# Antibody Fv variants against a Eubacteriales helix-turn-helix domain

The target is a helix-turn-helix domain from Eubacteriales.

Target sequence: MPNLKLKAERELKAVNQSEVAKYLGISPNTYWSKENGKTEFTISEAKKLAEYFGVSVMELFFNNLDNNKLTM

Starting Fv sequence: VH: QVQLVQSGAEVKKPGASVKVSCKASGYTFTDHIMNWVRQAPRQGLEWMGWIHVEAGITRYAQKFKDRVTMTRDTSTSTVYMELSSLRSEDTAVYYCARAEKIMDGVFRLDYWGQGTLVTVSS VL: DIVMTQTPLSLSVTPGQPASISCRSSESLDDAFGIPRLYWYLHKPGQPPQLLIYLASERYSGVPDRFSGSGSGTDFTLKISRVEAEDVGVYYCMQNLKITYTFGGGTKVEIK

Structure prediction before any mutation:
Amino acid sequence: MPNLKLKAERELKAVNQSEVAKYLGISPNTYWSKENGKTEFTISEAKKLAEYFGVSVMELFFNNLDNNKLTM
Amino acid sequence: QVQLVQSGAEVKKPGASVKVSCKASGYTFTDHIMNWVRQAPRQGLEWMGWIHVEAGITRYAQKFKDRVTMTRDTSTSTVYMELSSLRSEDTAVYYCARAEKIMDGVFRLDYWGQGTLVTVSS
Amino acid sequence: DIVMTQTPLSLSVTPGQPASISCRSSESLDDAFGIPRLYWYLHKPGQPPQLLIYLASERYSGVPDRFSGSGSGTDFTLKISRVEAEDVGVYYCMQNLKITYTFGGGTKVEIK
Repeated sequence: MPNLKLKAERELKAVNQSEVAKYLGISPNTYWSKENGKTEFTISEAKKLAEYFGVSVMELFFNNLDNNKLTM
Repeated sequence: QVQLVQSGAEVKKPGASVKVSCKASGYTFTDHIMNWVRQAPRQGLEWMGWIHVEAGITRYAQKFKDRVTMTRDTSTSTVYMELSSLRSEDTAVYYCARAEKIMDGVFRLDYWGQGTLVTVSS
Repeated sequence: DIVMTQTPLSLSVTPGQPASISCRSSESLDDAFGIPRLYWYLHKPGQPPQLLIYLASERYSGVPDRFSGSGSGTDFTLKISRVEAEDVGVYYCMQNLKITYTFGGGTKVEIK
């Protein structure tokens, strides 16, 4: 299930998926899969994304808009 | 065919709030980001922030962060901008402007509303 | 904050003559892929602003080919090959490389 909150935060920052993938140290295809809910972000990745977008992990991954999951 | 129609002119006292509406038609409302830009008399254009219409989340210019709230109503295809604690310096024409995604992460402001004059005077 | 500086502040142009407007940014507007995040808008009296040029050089749909944009990095130019009466207004450059967007101060174009 696509992570609408993450996609919206990325679009409002005006960055593409490849740029965020580079920040996480993963491939663009891997990032696409995680943003679209095909695979899960690790906790380390989730923390980096929260820092990158200036929001909490809870706000980004556990809000009312979607139910994207994290892996431990 | 794309139209952005804004609410009418307003006169406010210092310390009050104003809420400007921007009704969209001619496109899929949730597919685009909406911006607000203002122009004070004899001044240039000033970006205030944007709202991701689908998600309902916002990003504000630092200058307005504590006083501006942008919301939307997808059932009426309308975006709102509310500016509080008004000062005389907030006298301006306020525009909504649609951001079209050209490619991932790249946008352009292609359609603008007609503008709403807000006058703040004592 | 990226500061956008336009020159000149105003132009008075004989109809049919060329006009050139400069926009300089305080830091490079090239994104991570080398794409210049620079835009040109025209604000005509009594009308909302309209998009002319995006990504420094790309002409928006319906914009006459007498308008052209060029530049990269920190230096950008908008040219009008033959100014017409309908081209009167204030021209703004804008950047959207950073989270906050900023406009140049504007260049007023008038007919002599």

All structures and binding outcomes are computed predictions, and none has been checked by experiment.

## The heavy-chain loops

With H:Phe107Asn in CDR-H3, the binder is predicted to hold the target less tightly than the starting design, which serves as the initial reference. (H: and L: mark the binder's heavy and light chains, each numbered sequentially; target residues have no prefix.) The change trades an aromatic ring for a small polar amide. Neither design can be placed reliably on the target, so contacts cannot explain the result, and Phe stays.

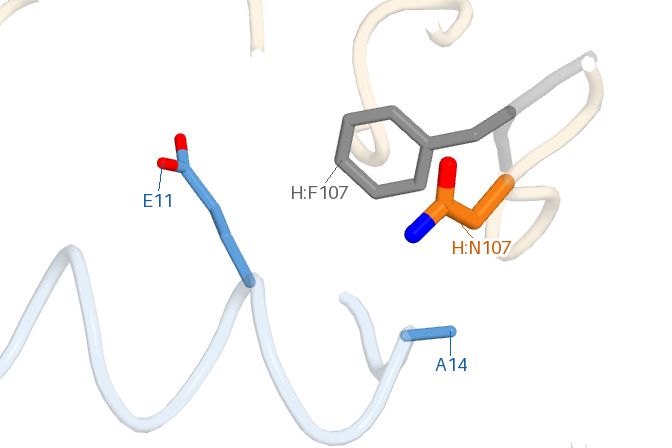
H:Phe107Asn is shown with target Glu11 and Ala14, with the old side chain in gray, the new one in orange and target residues in blue. Each close-up shows one of several predicted models, with close polar atoms joined by dashes; the discussion ignores those that don't recur across predictions.

For H:His52Trp in CDR-H2, the takeaway is that predicted binding deteriorates. The binding mode is uncertain both before and after the change. Tryptophan is much larger than histidine and lacks its ring nitrogen that accepts hydrogen bonds, and either difference might matter. The reference keeps His.

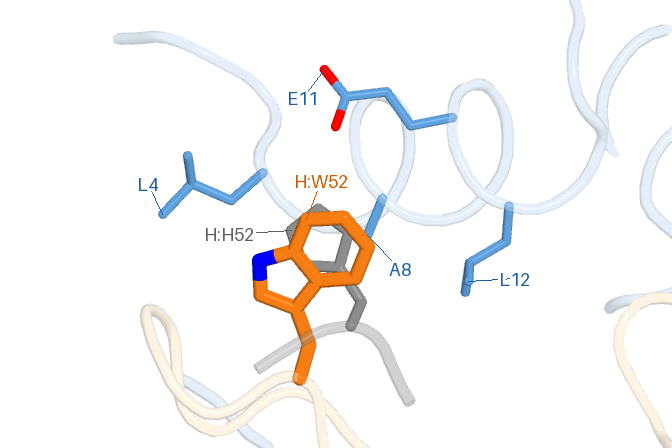
H:His52Trp is shown with target Leu4, Ala8, Glu11 and Leu12.

Should H:Ile33Trp be made in CDR-H1, recognition of the target is expected to worsen. Again the model settles on no dependable arrangement of the complex. The indole may be too bulky for this position, though no contact confirms that, and the change is dropped.

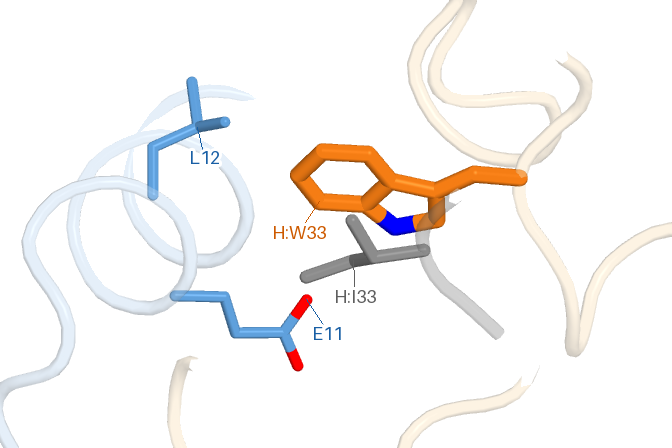
H:Ile33Trp is shown with target Glu11 and Leu12.

## The surface around target Leu12

Carrying H:Arg59Glu/L:Ile99Tyr, in CDR-H2 and CDR-L3, the binder is predicted to engage the target about as readily as before. Unlike the reference, this candidate has a defined placement. H:Glu59 rests against Leu12 and forms a salt bridge with Lys13, while L:Tyr99 only grazes the same residues. The charge pairing is chemically sensible but comes with no net advantage, and neither change is kept.

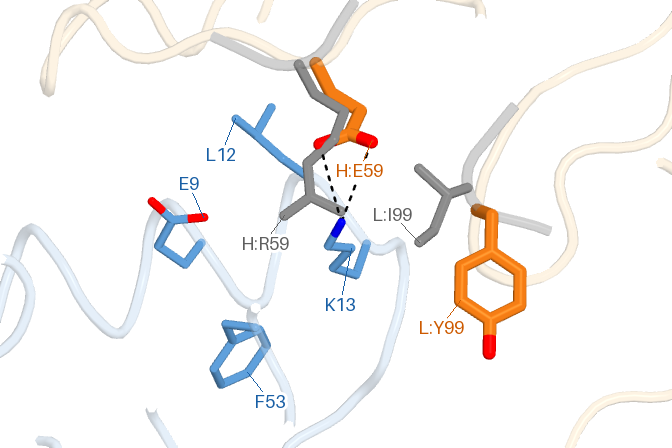
H:Arg59Glu/L:Ile99Tyr is shown with target Glu9, Leu12, Lys13 and Phe53.

Given H:Ala55Val/H:Ile57Val, both in CDR-H2, the candidate is expected to roughly equal the reference in binding. It too adopts a defined position, with H:Val55 against Leu4 and Ala8, and H:Val57 against Lys5, Ala8 and Leu12. Small aliphatic side chains seem compatible with this helical surface. One grows as the other shrinks, however, so opposing effects could be hidden. The reference is unchanged.

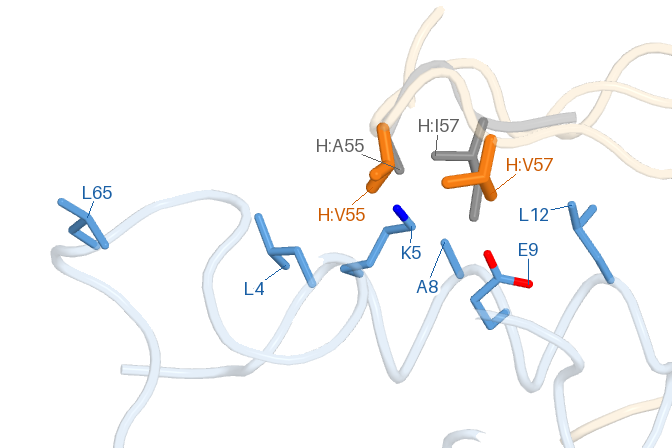
H:Ala55Val/H:Ile57Val is shown with target Leu4, Lys5, Ala8, Glu9, Leu12 and Leu65.

With H:Trp50Met in CDR-H2, the modelled binder appears to grip the target more tightly. The tryptophan version has no reliable placement, whereas this candidate docks with H:Met50 against Leu12. A slim, flexible hydrophobic side chain probably accommodates the leucine more easily than a rigid indole does. This candidate becomes the reference.

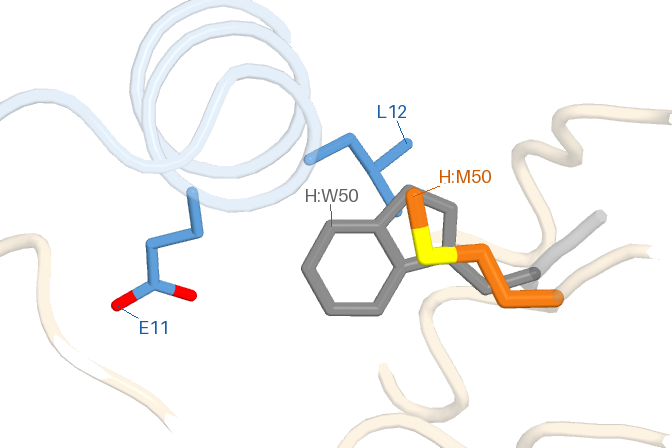
H:Trp50Met is shown with target Glu11 and Leu12.

The result for H:Ile33His in CDR-H1 is that computed binding deteriorates sharply. In the reference, H:Ile33 lies against Glu11 and Leu12; with histidine, the complex no longer has a trustworthy arrangement. Together with the earlier tryptophan, this suggests that the position suits an aliphatic side chain better than an aromatic ring. The change is discarded.

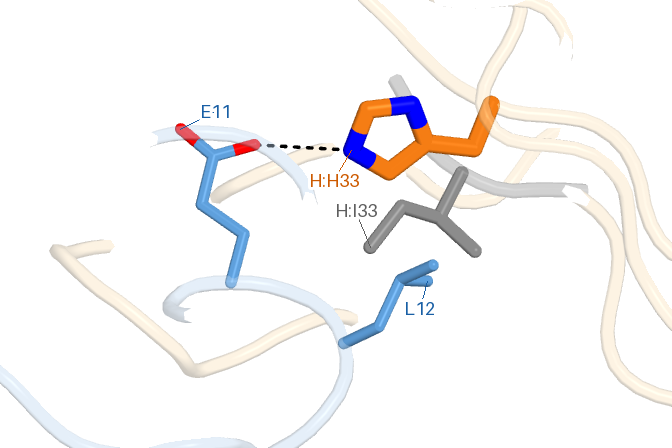
H:Ile33His is shown with target Glu11 and Leu12.

## The light-chain loops and their heavy-chain partners

Should L:Phe33Asp be made in CDR-L1, recognition of the target is predicted to improve greatly. The phenylalanine lies across Asn16, Ser18 and Glu19, a polar patch to which its ring offers no conventional hydrogen bond. Aspartate instead hydrogen-bonds to Asn16, in a target loop, and elsewhere H:Ile57 comes to rest against Glu9. A specific polar partner for Asn16 is likely worth more here than broad nonpolar cover. The change joins H:Met50 in the reference.

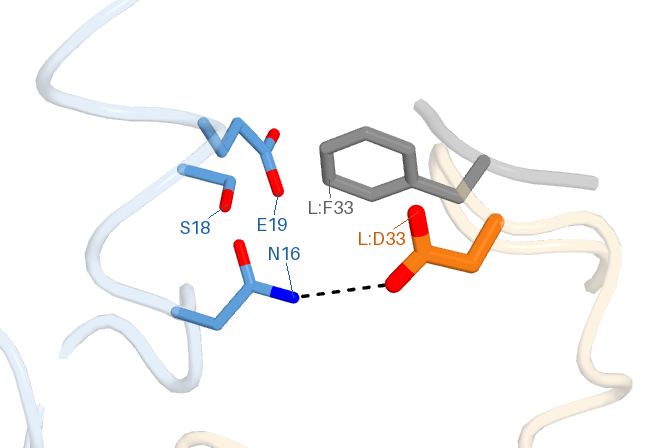
L:Phe33Asp is shown with target Asn16, Ser18 and Glu19.

Bearing H:Ile33Leu/L:Tyr101Lys, in CDR-H1 and CDR-L3, the binder is now predicted to bind more readily. The direct contacts do not explain this, since they become lighter. H:Leu33 only brushes Glu11 and Leu12, where isoleucine packs, and L:Lys101 skims Leu12, where tyrosine skims both Leu12 and Ala14.

Elsewhere, H:Glu54 gains a salt bridge with Lys7 and L:Ile99 settles against Lys13, while H:Ile57 leaves Glu9. The benefit may therefore come from a small adjustment across the interface, and it cannot be assigned to either change alone. Both are carried into the new reference.

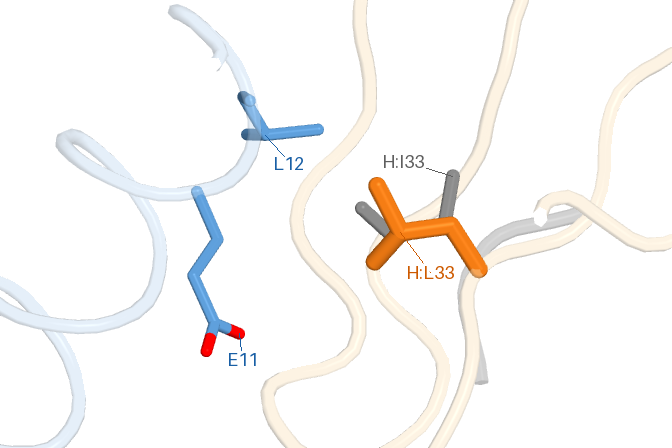
H:Ile33Leu is shown with target Glu11 and Leu12.

Given H:Phe107Tyr/L:Lys101Tyr, in CDR-H3 and CDR-L3, the candidate is expected to fall short of the reference in binding. H:Tyr107 sits against Glu11 and Ala14 just as phenylalanine does, with no new bond from its hydroxyl. The restored L:Tyr101 makes only glancing contact with Leu12 and Ala14, and L:Ile99 loses its packing against Lys13. That loss may contribute, although the effects of the two changes cannot be separated. Neither is retained.

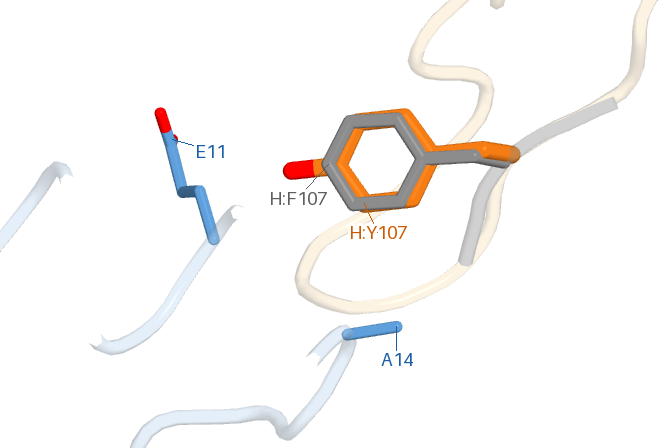
H:Phe107Tyr is shown with target Glu11 and Ala14.

With H:Phe107Arg/L:Asn96Asp, also in CDR-H3 and CDR-L3, the binder is predicted to hold the target far less tightly. H:Arg107 still meets Ala14 but replaces the ring's packing against Glu11 with a hydrogen bond to that residue's backbone. L:Asn96 lightly touches Ala14, whereas L:Asp96 has no stable contact with the target.

L:Asp33 also loses its hydrogen bond to Asn16 and lies near Glu19, another negative charge. These costs apparently outweigh firmer packing of H:Leu33 against Leu12 and relief of a like-charge approach between H:Lys101 and Lys7. Either change could be responsible, and the reference stands.

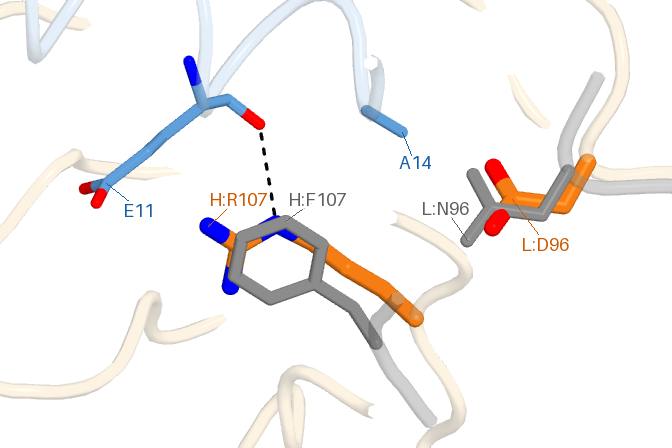
H:Phe107Arg/L:Asn96Asp is shown with target Glu11 and Ala14.

For L:Ile99Ser in CDR-L3, the finding is that predicted binding holds roughly steady. Isoleucine packs against Lys13, while the smaller serine makes only faint contact with Leu12 and Lys13, and H:Phe107 loses its packing against Ala14. These contacts thus seem dispensable, which cautions against treating Lys13 packing as the sole explanation of earlier results. The reference keeps Ile.

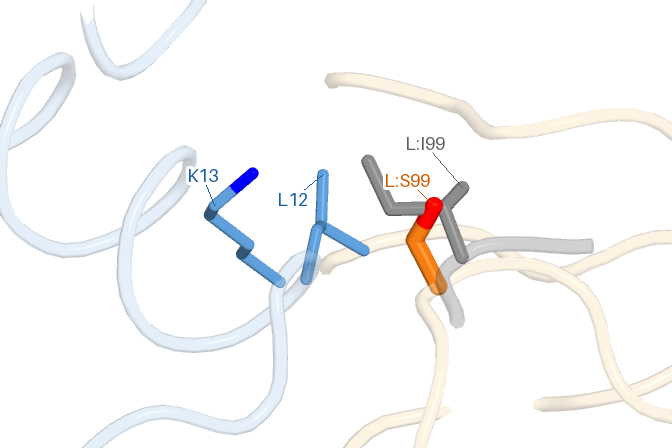
L:Ile99Ser is shown with target Leu12 and Lys13.

Should L:Asp33Phe/L:Lys101Tyr be made, restoring the starting light chain, recognition is expected to deteriorate severely. L:Phe33 leans on Asn16 without the aspartate's hydrogen bond. L:Tyr101 again only grazes Leu12 and Ala14, and L:Ile99 again loses its packing against Lys13. The large effect of L:Phe33Asp on its own suggests that its reversal accounts for much of the decline, though L:Tyr101 may add to it. Both reversions are dropped.

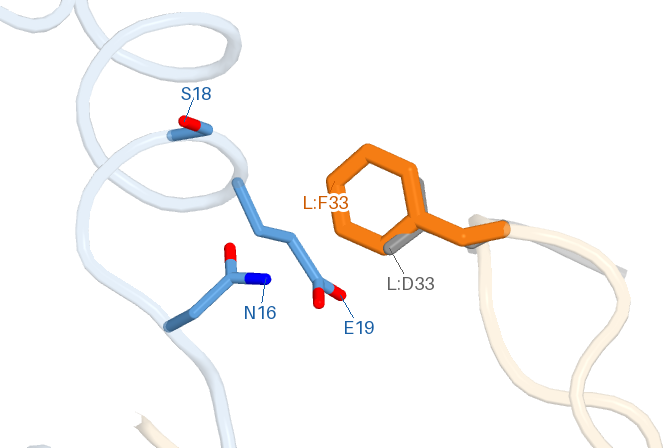
L:Asp33Phe is shown with target Asn16, Ser18 and Glu19.

## Charged residues of the target helix

Carrying H:Glu54Phe in CDR-H2, the binder is computed to engage the target less readily. Glutamate both rests against Leu4 and forms a salt bridge with Lys7. Phenylalanine preserves the Leu4 contact but cannot pair with the lysine, and neighbouring H:Ala55 loses its own packing against Leu4. Extra hydrophobic bulk seems a poor substitute for the charge pair, and Glu stays.

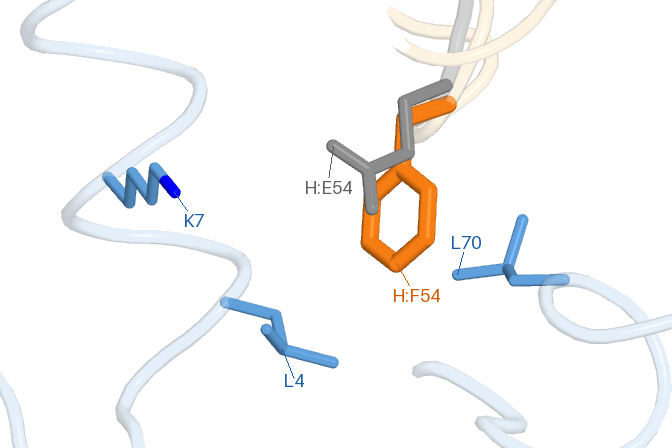
H:Glu54Phe is shown with target Leu4, Lys7 and Leu70.

Given H:His52Tyr/H:Asp104Asn, in CDR-H2 and CDR-H3, the candidate is expected to fall far short of the reference in binding. In the reference, H:His52 fits against Ala8 and Leu12 and hydrogen-bonds to Glu11. H:Asp104 forms a salt bridge with Arg10, lies against Asn16 and hydrogen-bonds to the backbone of Gln17.

After the changes, the binder cannot be positioned with confidence. Tyrosine may be too large for the histidine's site, as tryptophan may be, and asparagine lacks the charge that pairs with Arg10. Their separate contributions are unresolved, and neither is kept.

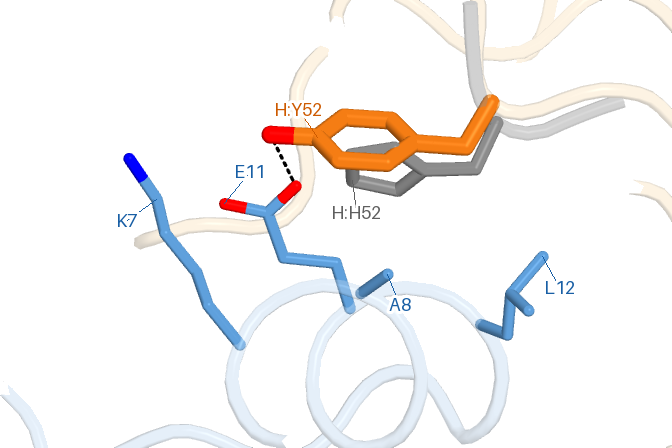
H:His52Tyr is shown with target Lys7, Ala8, Glu11 and Leu12.

## The interface as a whole

The best design overall carries H:Ile33Leu/H:Trp50Met/L:Phe33Asp/L:Tyr101Lys. It is predicted to bind far better than the starting design, and its interface is modelled with confidence.

Final Fv sequence: VH: QVQLVQSGAEVKKPGASVKVSCKASGYTFTDHLMNWVRQAPRQGLEWMGMIHVEAGITRYAQKFKDRVTMTRDTSTSTVYMELSSLRSEDTAVYYCARAEKIMDGVFRLDYWGQGTLVTVSS VL: DIVMTQTPLSLSVTPGQPASISCRSSESLDDADGIPRLYWYLHKPGQPPQLLIYLASERYSGVPDRFSGSGSGTDFTLKISRVEAEDVGVYYCMQNLKITKTFGGGTKVEIK

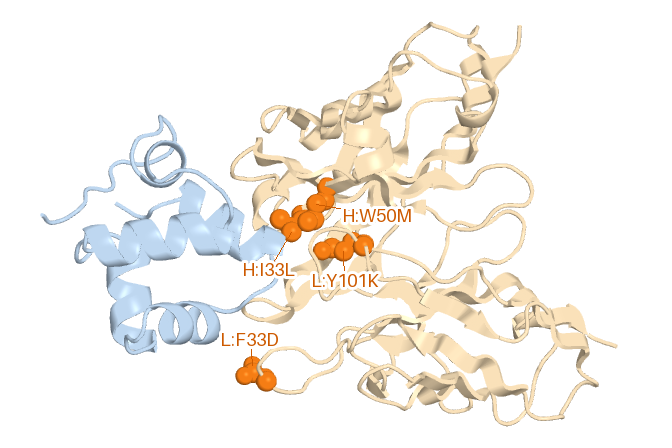
The whole final complex is shown with the target in pale blue, the binder in pale orange and the side chains that differ from the start as orange spheres.

The predictions favor a binder that covers the helical surface at Leu4, Ala8 and Leu12 with side chains of modest size. H:Met50, H:His52, H:Ala55 and H:Ile57 provide this cover, with the histidine also hydrogen-bonding to Glu11. An aliphatic Leu or Ile suits H:33, and no tested candidate improves on Phe at H:107, against Glu11 and Ala14.

Around that core, the favored design matches charges: H:Glu54 with Lys7, H:Arg59 with Glu9, H:Asp104 with Arg10, and H:Lys101 with Glu11, despite the nearby Lys7. Of these, only H:Glu54 is tested by a single change. Along the adjoining target loop, the models favor polar partners, above all Asp at L:33 for Asn16, while L:Arg37 hydrogen-bonds to the backbone of Ala14. L:99 appears tolerant, and the support for Lys at L:101 comes only from combined changes.

The predictions disfavor tryptophan at H:50, larger rings at H:52, aromatic side chains at H:33, and phenylalanine in place of the acidic residues at H:54 and L:33. On the less direct evidence of paired changes, they also argue against neutralizing H:Asp104 or introducing Arg at H:107 together with Asp at L:96.